# Side-chain changes in a minibinder against a Marinomonas DUF4872 protein

## The starting design and how it sits

The target is a DUF4872 domain-containing protein from Marinomonas primoryensis, possibly a single domain of it, and the binder is an 82-residue minibinder.

Target sequence: MGSPSQVPPNSIAIFRNMYRDFLKEAYELTKLAPISDAYEQFVEIAELWTDVASLLDRAGKHNDECLVNKASDILVELSSKEYLAMKTLEKIA

Starting binder: GKLSKDELEEILKEAVKDDEAEDEAVKEISEKMDFETEEDLEMFLSVLGELYMKGEISGELRAKIFEKIVNNNFEKIKKLFQ

All structures and binding outcomes here are computed, reflecting the predicted quality of the interface with no experiment behind them.

The binder meets a mostly helical surface with three of its own helices. On helix 3, L41 and L45 rest on target I12, E42 on target S11, and Y52 and M53 on the patch formed by target S79, E82, Y83 and M86. On helix 4, R62 reaches target S79 and E82, F66 lies against target L56, A71, S72 and L75, and A63, E67 and V70 line the stretch from target V68 to S72. Helix 5 places F74, K78 and F81 along the target from A53 to N63.

Each mutant is made from the best design so far and compared with it. Mutations always refer to binder residues.

## R62Y

The model's output for R62Y is severely impaired binding. Arginine on helix 4 hydrogen-bonds to target S79 and forms a salt bridge with target E82, whereas the tyrosine mutant cannot be placed reliably on the target. Tyrosine is rigid and uncharged, so losing the charge pair is a likely cause. R62 stays.

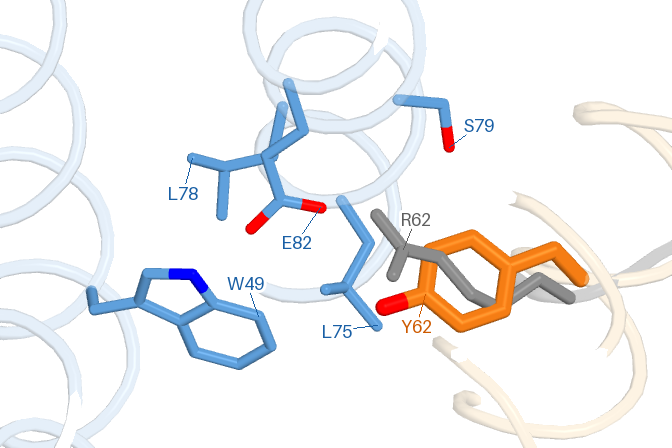
R62Y laid onto the earlier pose, with the old side chain in gray, the new one in orange, and target residues including S79 and E82 in blue. Only one of the repeated predictions is pictured each time, with dashes for its possible hydrogen bonds; the description keeps to bonds found in a majority of the models.

## A63L

The A63L mutation is predicted to compromise affinity badly. This helix 4 alanine sits close enough to hydrogen-bond to target S72 through its backbone. Leucine yields no dependable pose, perhaps because its bulk prevents so close an approach. Alanine is kept.

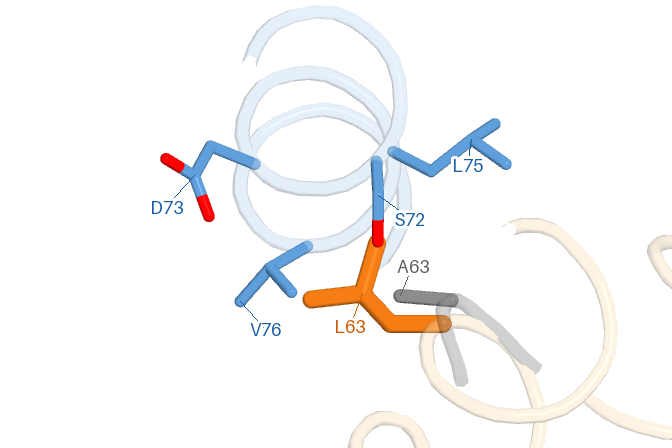
A63L laid onto the earlier pose, near target S72, L75 and V76.

## F74K

Taken alone, F74K is expected to bind far less tightly than the starting design. The phenylalanine on helix 5 covers target A59, G60 and N63, and with lysine the model finds no convincing arrangement. A flexible, charged side chain is probably a poor cover for the small residues here, and the mutation is dropped.

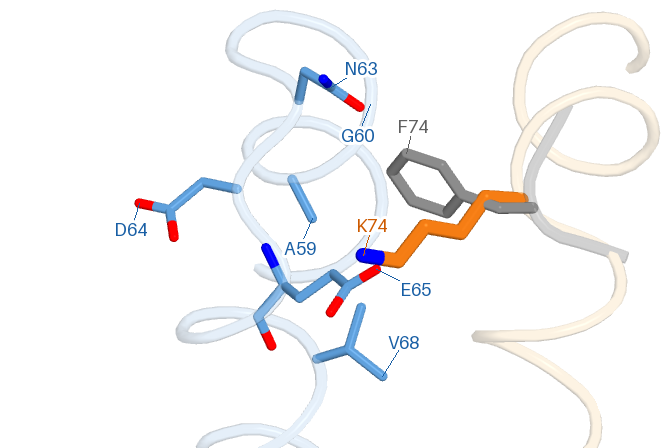
F74K laid onto the earlier pose, beside target A59, G60 and N63.

## E42D+M53F

With E42D+M53F, both on helix 3, the binder grips the target worse in the prediction. E42 only rests on target S11, while D42 hydrogen-bonds to it and also touches target N10. F53 keeps methionine's contacts with target E82 and M86 but loses Y83. Among other shifts, binder L41 leaves target I12. The new hydrogen bonds may not repay the lost packing, though neither mutation can be blamed separately. Neither is kept.

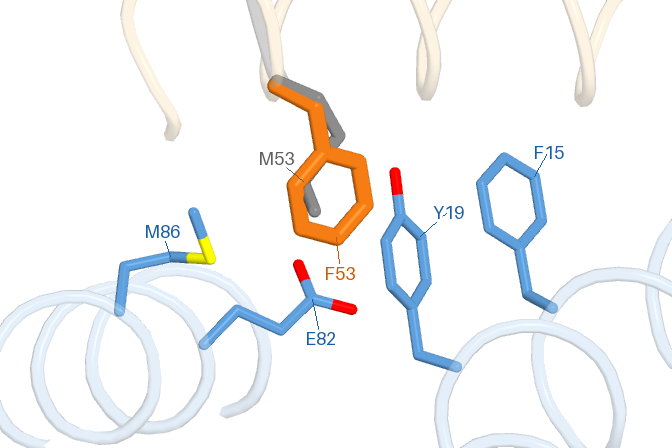
M53F near target F15, Y19, E82 and M86, with the old binder laid onto the new pose.

## L41I+N71F

Swap in L41I+N71F and the binder ends up much weaker, by the model's estimate. Beforehand, L41 on helix 3 rests on target I12, and N71 on helix 4 only grazes target E65 and V68. The mutant has no trustworthy pose, so contacts cannot tell us whether the altered branching at 41 or the added ring at 71 is responsible. The starting design remains the best so far.

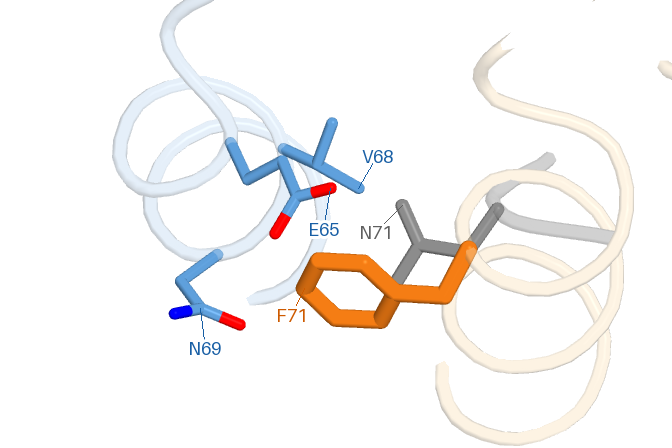
N71F beside target E65, V68 and N69.

## L41F

For L41F, the model reports greatly improved binding. Where leucine touches target I12, phenylalanine packs against target L56, and binder K78 gains a hydrogen bond to target N63. The longer, flat side chain plausibly fills hydrophobic space that leucine leaves open, joining binder F66 and F81 around target L56. This mutant becomes the best design so far, and F41 is carried forward.

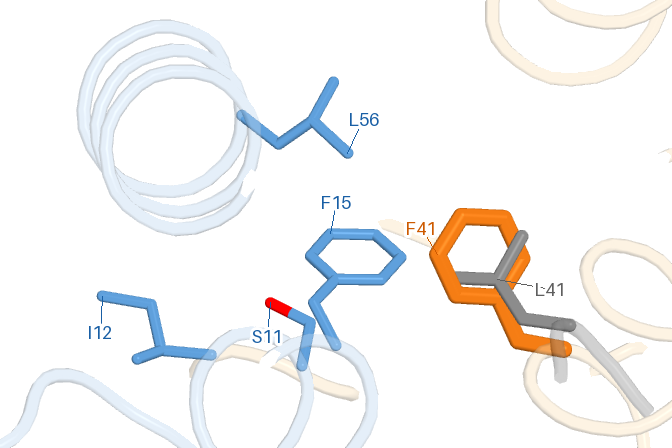
L41F among target S11, I12, F15 and L56.

## F41W+V70N

The F41W+V70N pair lowers predicted affinity. The binder adopts a different pose, with W41 on target S79 instead of L56. Position 70, on helix 4, leaves target V68 to meet target W49 and S79 and hydrogen-bond to the backbone of target L75. Tryptophan may be too large for the original site, or asparagine too polar for a hydrophobic neighbor. Both are discarded.

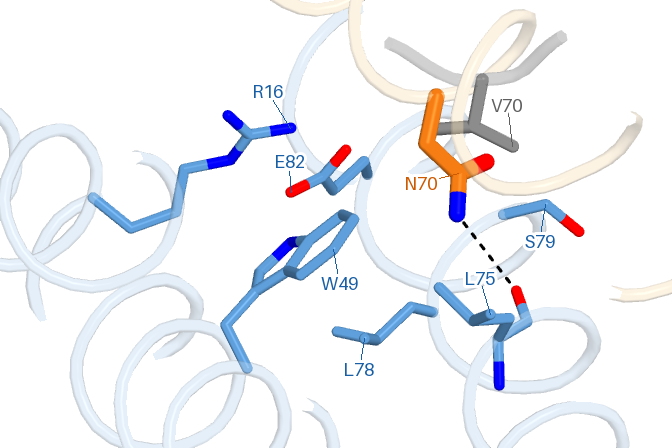
V70N near target W49, L75 and S79, with the old binder laid onto the new pose.

## Y52I+F74L

Taken as a whole, Y52I+F74L is expected to bind less tightly than the best design so far. On helix 3, isoleucine still touches target S79 but loses tyrosine's hydrogen bond to that backbone and its packing on target Y83. L74 keeps target A59 and N63 but lets go of G60. Both changes trim the interface, and their effects cannot be separated here. The pair is not adopted.

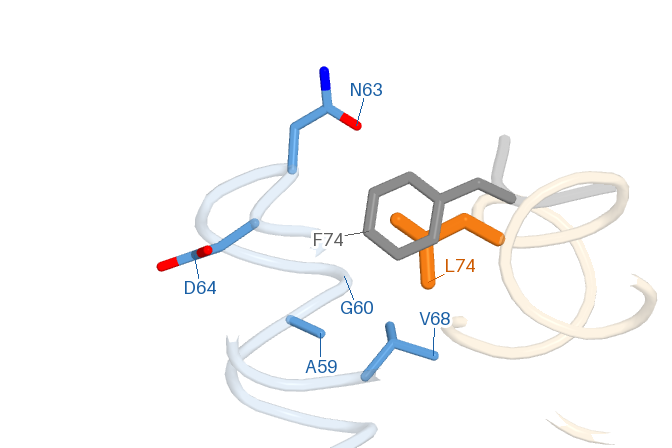
F74L beside target A59, G60 and N63.

## N71F

With N71F alone, the modelled grip is far worse. Phenylalanine turns asparagine's glancing contact with target E65 and V68 into real packing. However, binder E67 loses its hydrogen bond to target S72, and binder K78 its bond to target N63. Despite small gains elsewhere, the ring seems to disturb its surroundings more than it helps. N71 stays, and this result suggests that N71F may also have hurt the L41I+N71F mutant.

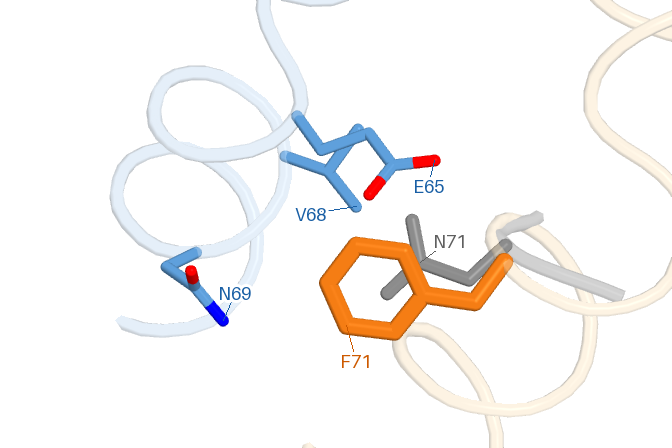
N71F next to target E65, V68 and N69.

## S46K+E67D

Swap in S46K+E67D and the prediction is a much weaker binder. Position 46 on helix 3 has no lasting target contact as serine or lysine. On helix 4, E67 hydrogen-bonds to target N69 and S72, while aspartate, one carbon shorter, merely touches S72. Lost reach is the likelier explanation, although an indirect effect of K46 cannot be excluded. Both mutations are dropped.

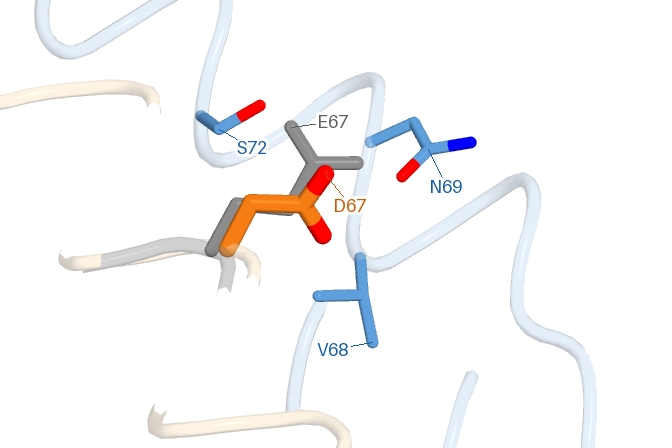
E67D facing target V68, N69 and S72.

## E38L

The computed result for E38L is sharply impaired binding. Glutamate on helix 3 just brushes target N10, and leucine packs against it. Binder F74 gains target V68, while binder F81 loses target P9. These modest changes do not explain so large a drop, though a hydrophobic side chain may suit this polar loop residue poorly. E38 is retained.

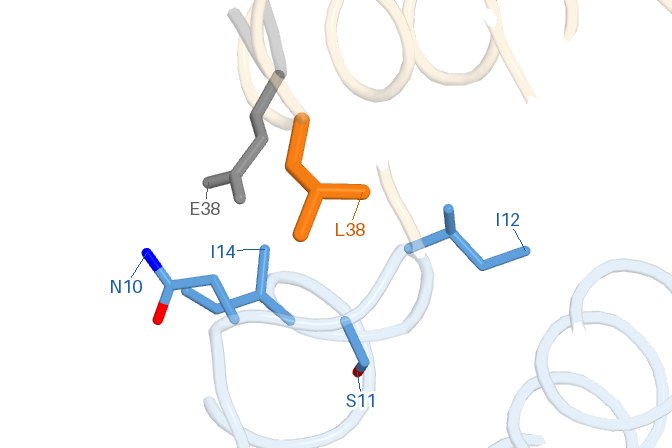
E38L near target N10, S11 and I12.

## F74L+K78T

The F74L+K78T pair, both on helix 5, boosts predicted affinity. L74 touches only target N63, giving up A59 and G60. T78 loses lysine's hydrogen bond to target N63 but keeps G60 and adds L56. Binder N71 now packs on target V68, and binder F81 trades target P9 for I12.

Two smaller side chains may let the helix settle more snugly by target L56. F74L also appears in the weaker Y52I+F74L mutant, and neither mutation is tested alone, so the credit belongs to the pair. Both join F41 in the new best design so far.

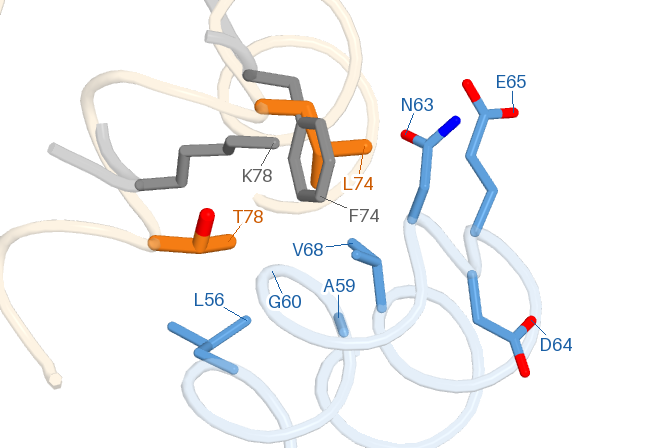
F74L+K78T along target L56, A59, G60 and N63.

## A63S+T78E

As a whole, the A63S+T78E variant is expected to bind far less tightly than the best design so far. A63 now packs on target S72, and T78 on target L56 and G60, but the mutant yields no reliable complex. Serine adds a hydroxyl at a close contact, and glutamate brings negative charge near target D57. Either could be costly, and neither is kept.

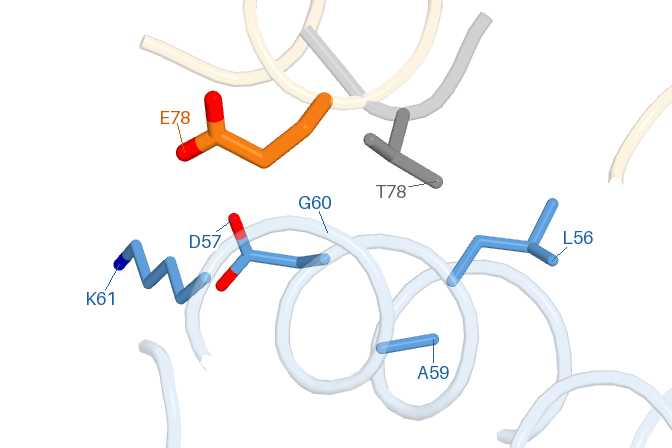
T78E beside target L56, D57, G60 and K61.

## R62K+L74Y

With R62K+L74Y, the predicted grip is worse. Lysine keeps the hydrogen bond to target S79 and touches target L75, but the salt bridge to target E82 disappears. Tyrosine extends well beyond leucine's contact with target N63, adding target A59, E65 and V68 and hydrogen bonds to the target backbone at A59 and D64. Meanwhile, binder N71 loses target E65 and V68, and binder Y52 loses target Y83. The missing salt bridge would fit the R62Y result, but tyrosine may also crowd its neighbors. The pair is set aside.

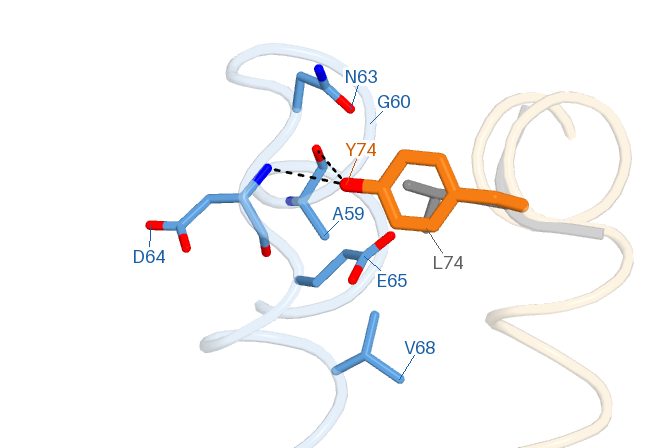
L74Y among target A59, N63, D64, E65 and V68.

## E38K+N71D

Swap in E38K+N71D and the binder is computed to be far weaker. E38 had been resting on target N10, and N71 on target E65 and V68, but no credible pose survives the changes. Aspartate could repel target E65, and the charge reversal at 38 may also matter. Neither mutation is carried forward.

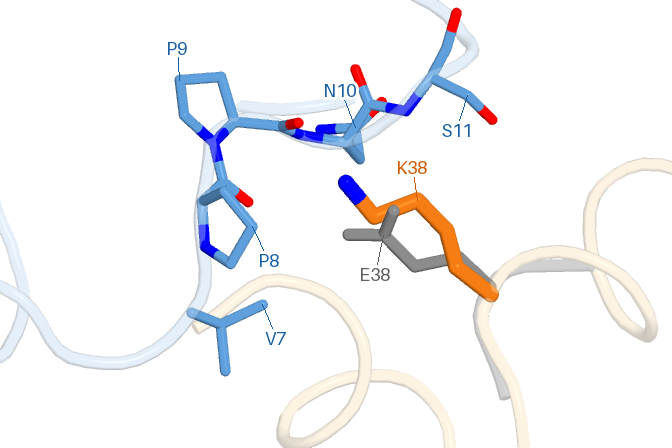
E38K laid onto the earlier pose, near target P9, N10 and S11.

## E42V+T78I

The model's verdict on E42V+T78I is heavily impaired binding. In the best design so far, E42 forms a salt bridge with target R16, a residue that valine scarcely reaches. I78 keeps target L56 but loses G60. The pose shifts, moving binder F41 from target L56 to W49 and L75 and taking binder L45 off target I12. Losing the charge pair or adding bulk at 78 could each unseat the binder, and both mutations are discarded.

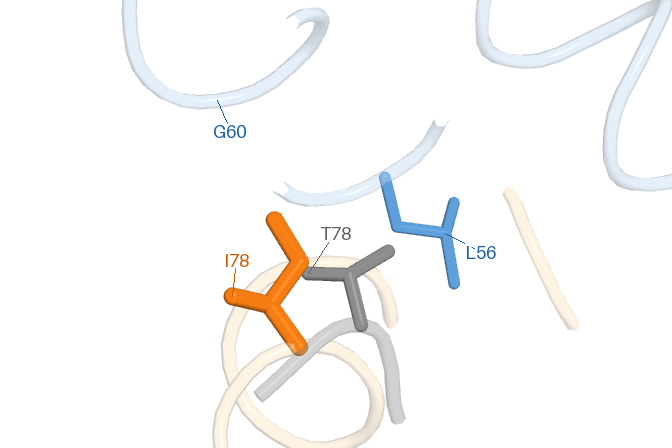
T78I beside target L56 and G60, with the old binder laid onto the new pose.

## The resulting design

The best design overall carries L41F+F74L+K78T. It is predicted to bind far better than the start, with a confidently modelled interface in which F41 touches both target I12 and L56.

Final binder: GKLSKDELEEILKEAVKDDEAEDEAVKEISEKMDFETEEDFEMFLSVLGELYMKGEISGELRAKIFEKIVNNNLEKITKLFQ

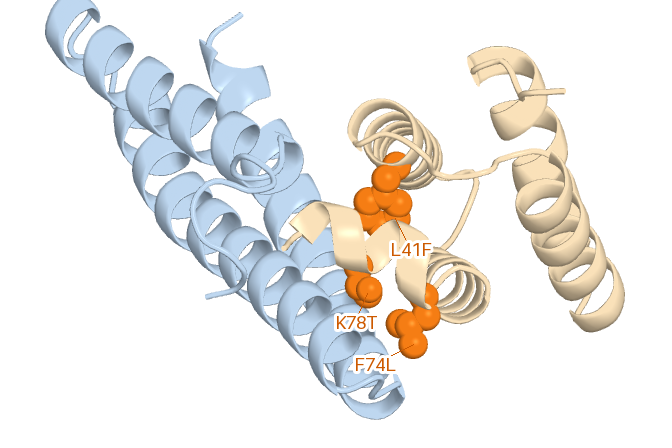
The whole final complex, with the target in pale blue, the binder in pale orange, and the side chains that differ from the start as orange spheres.

## What this target wants from a binder

The predictions favor a hydrophobic center around target I12 and L56, supplied by binder F41, L45, F66 and F81. Phenylalanine at 41 is the clearest single gain, while the other three are supported by their contacts alone. On helix 5, the favored combination is leucine at 74 with a small, neutral threonine at 78.

Around that center, the model prefers polar side chains with enough reach: binder R62 for target S79 and E82, binder E67 for target N69 and S72, and binder E42 for target R16. It also favors retaining binder Y52 and M53 against target Y83, and binder V70 against target V68. Apart from R62, the evidence for these comes from paired mutations and is less direct.

The predictions argue against tyrosine at 62, bulk in place of the close-fitting alanine at 63, and lysine at 74. They also discourage replacing the polar binder residues E38 and N71 with hydrophobic ones, even where that adds packing on the target.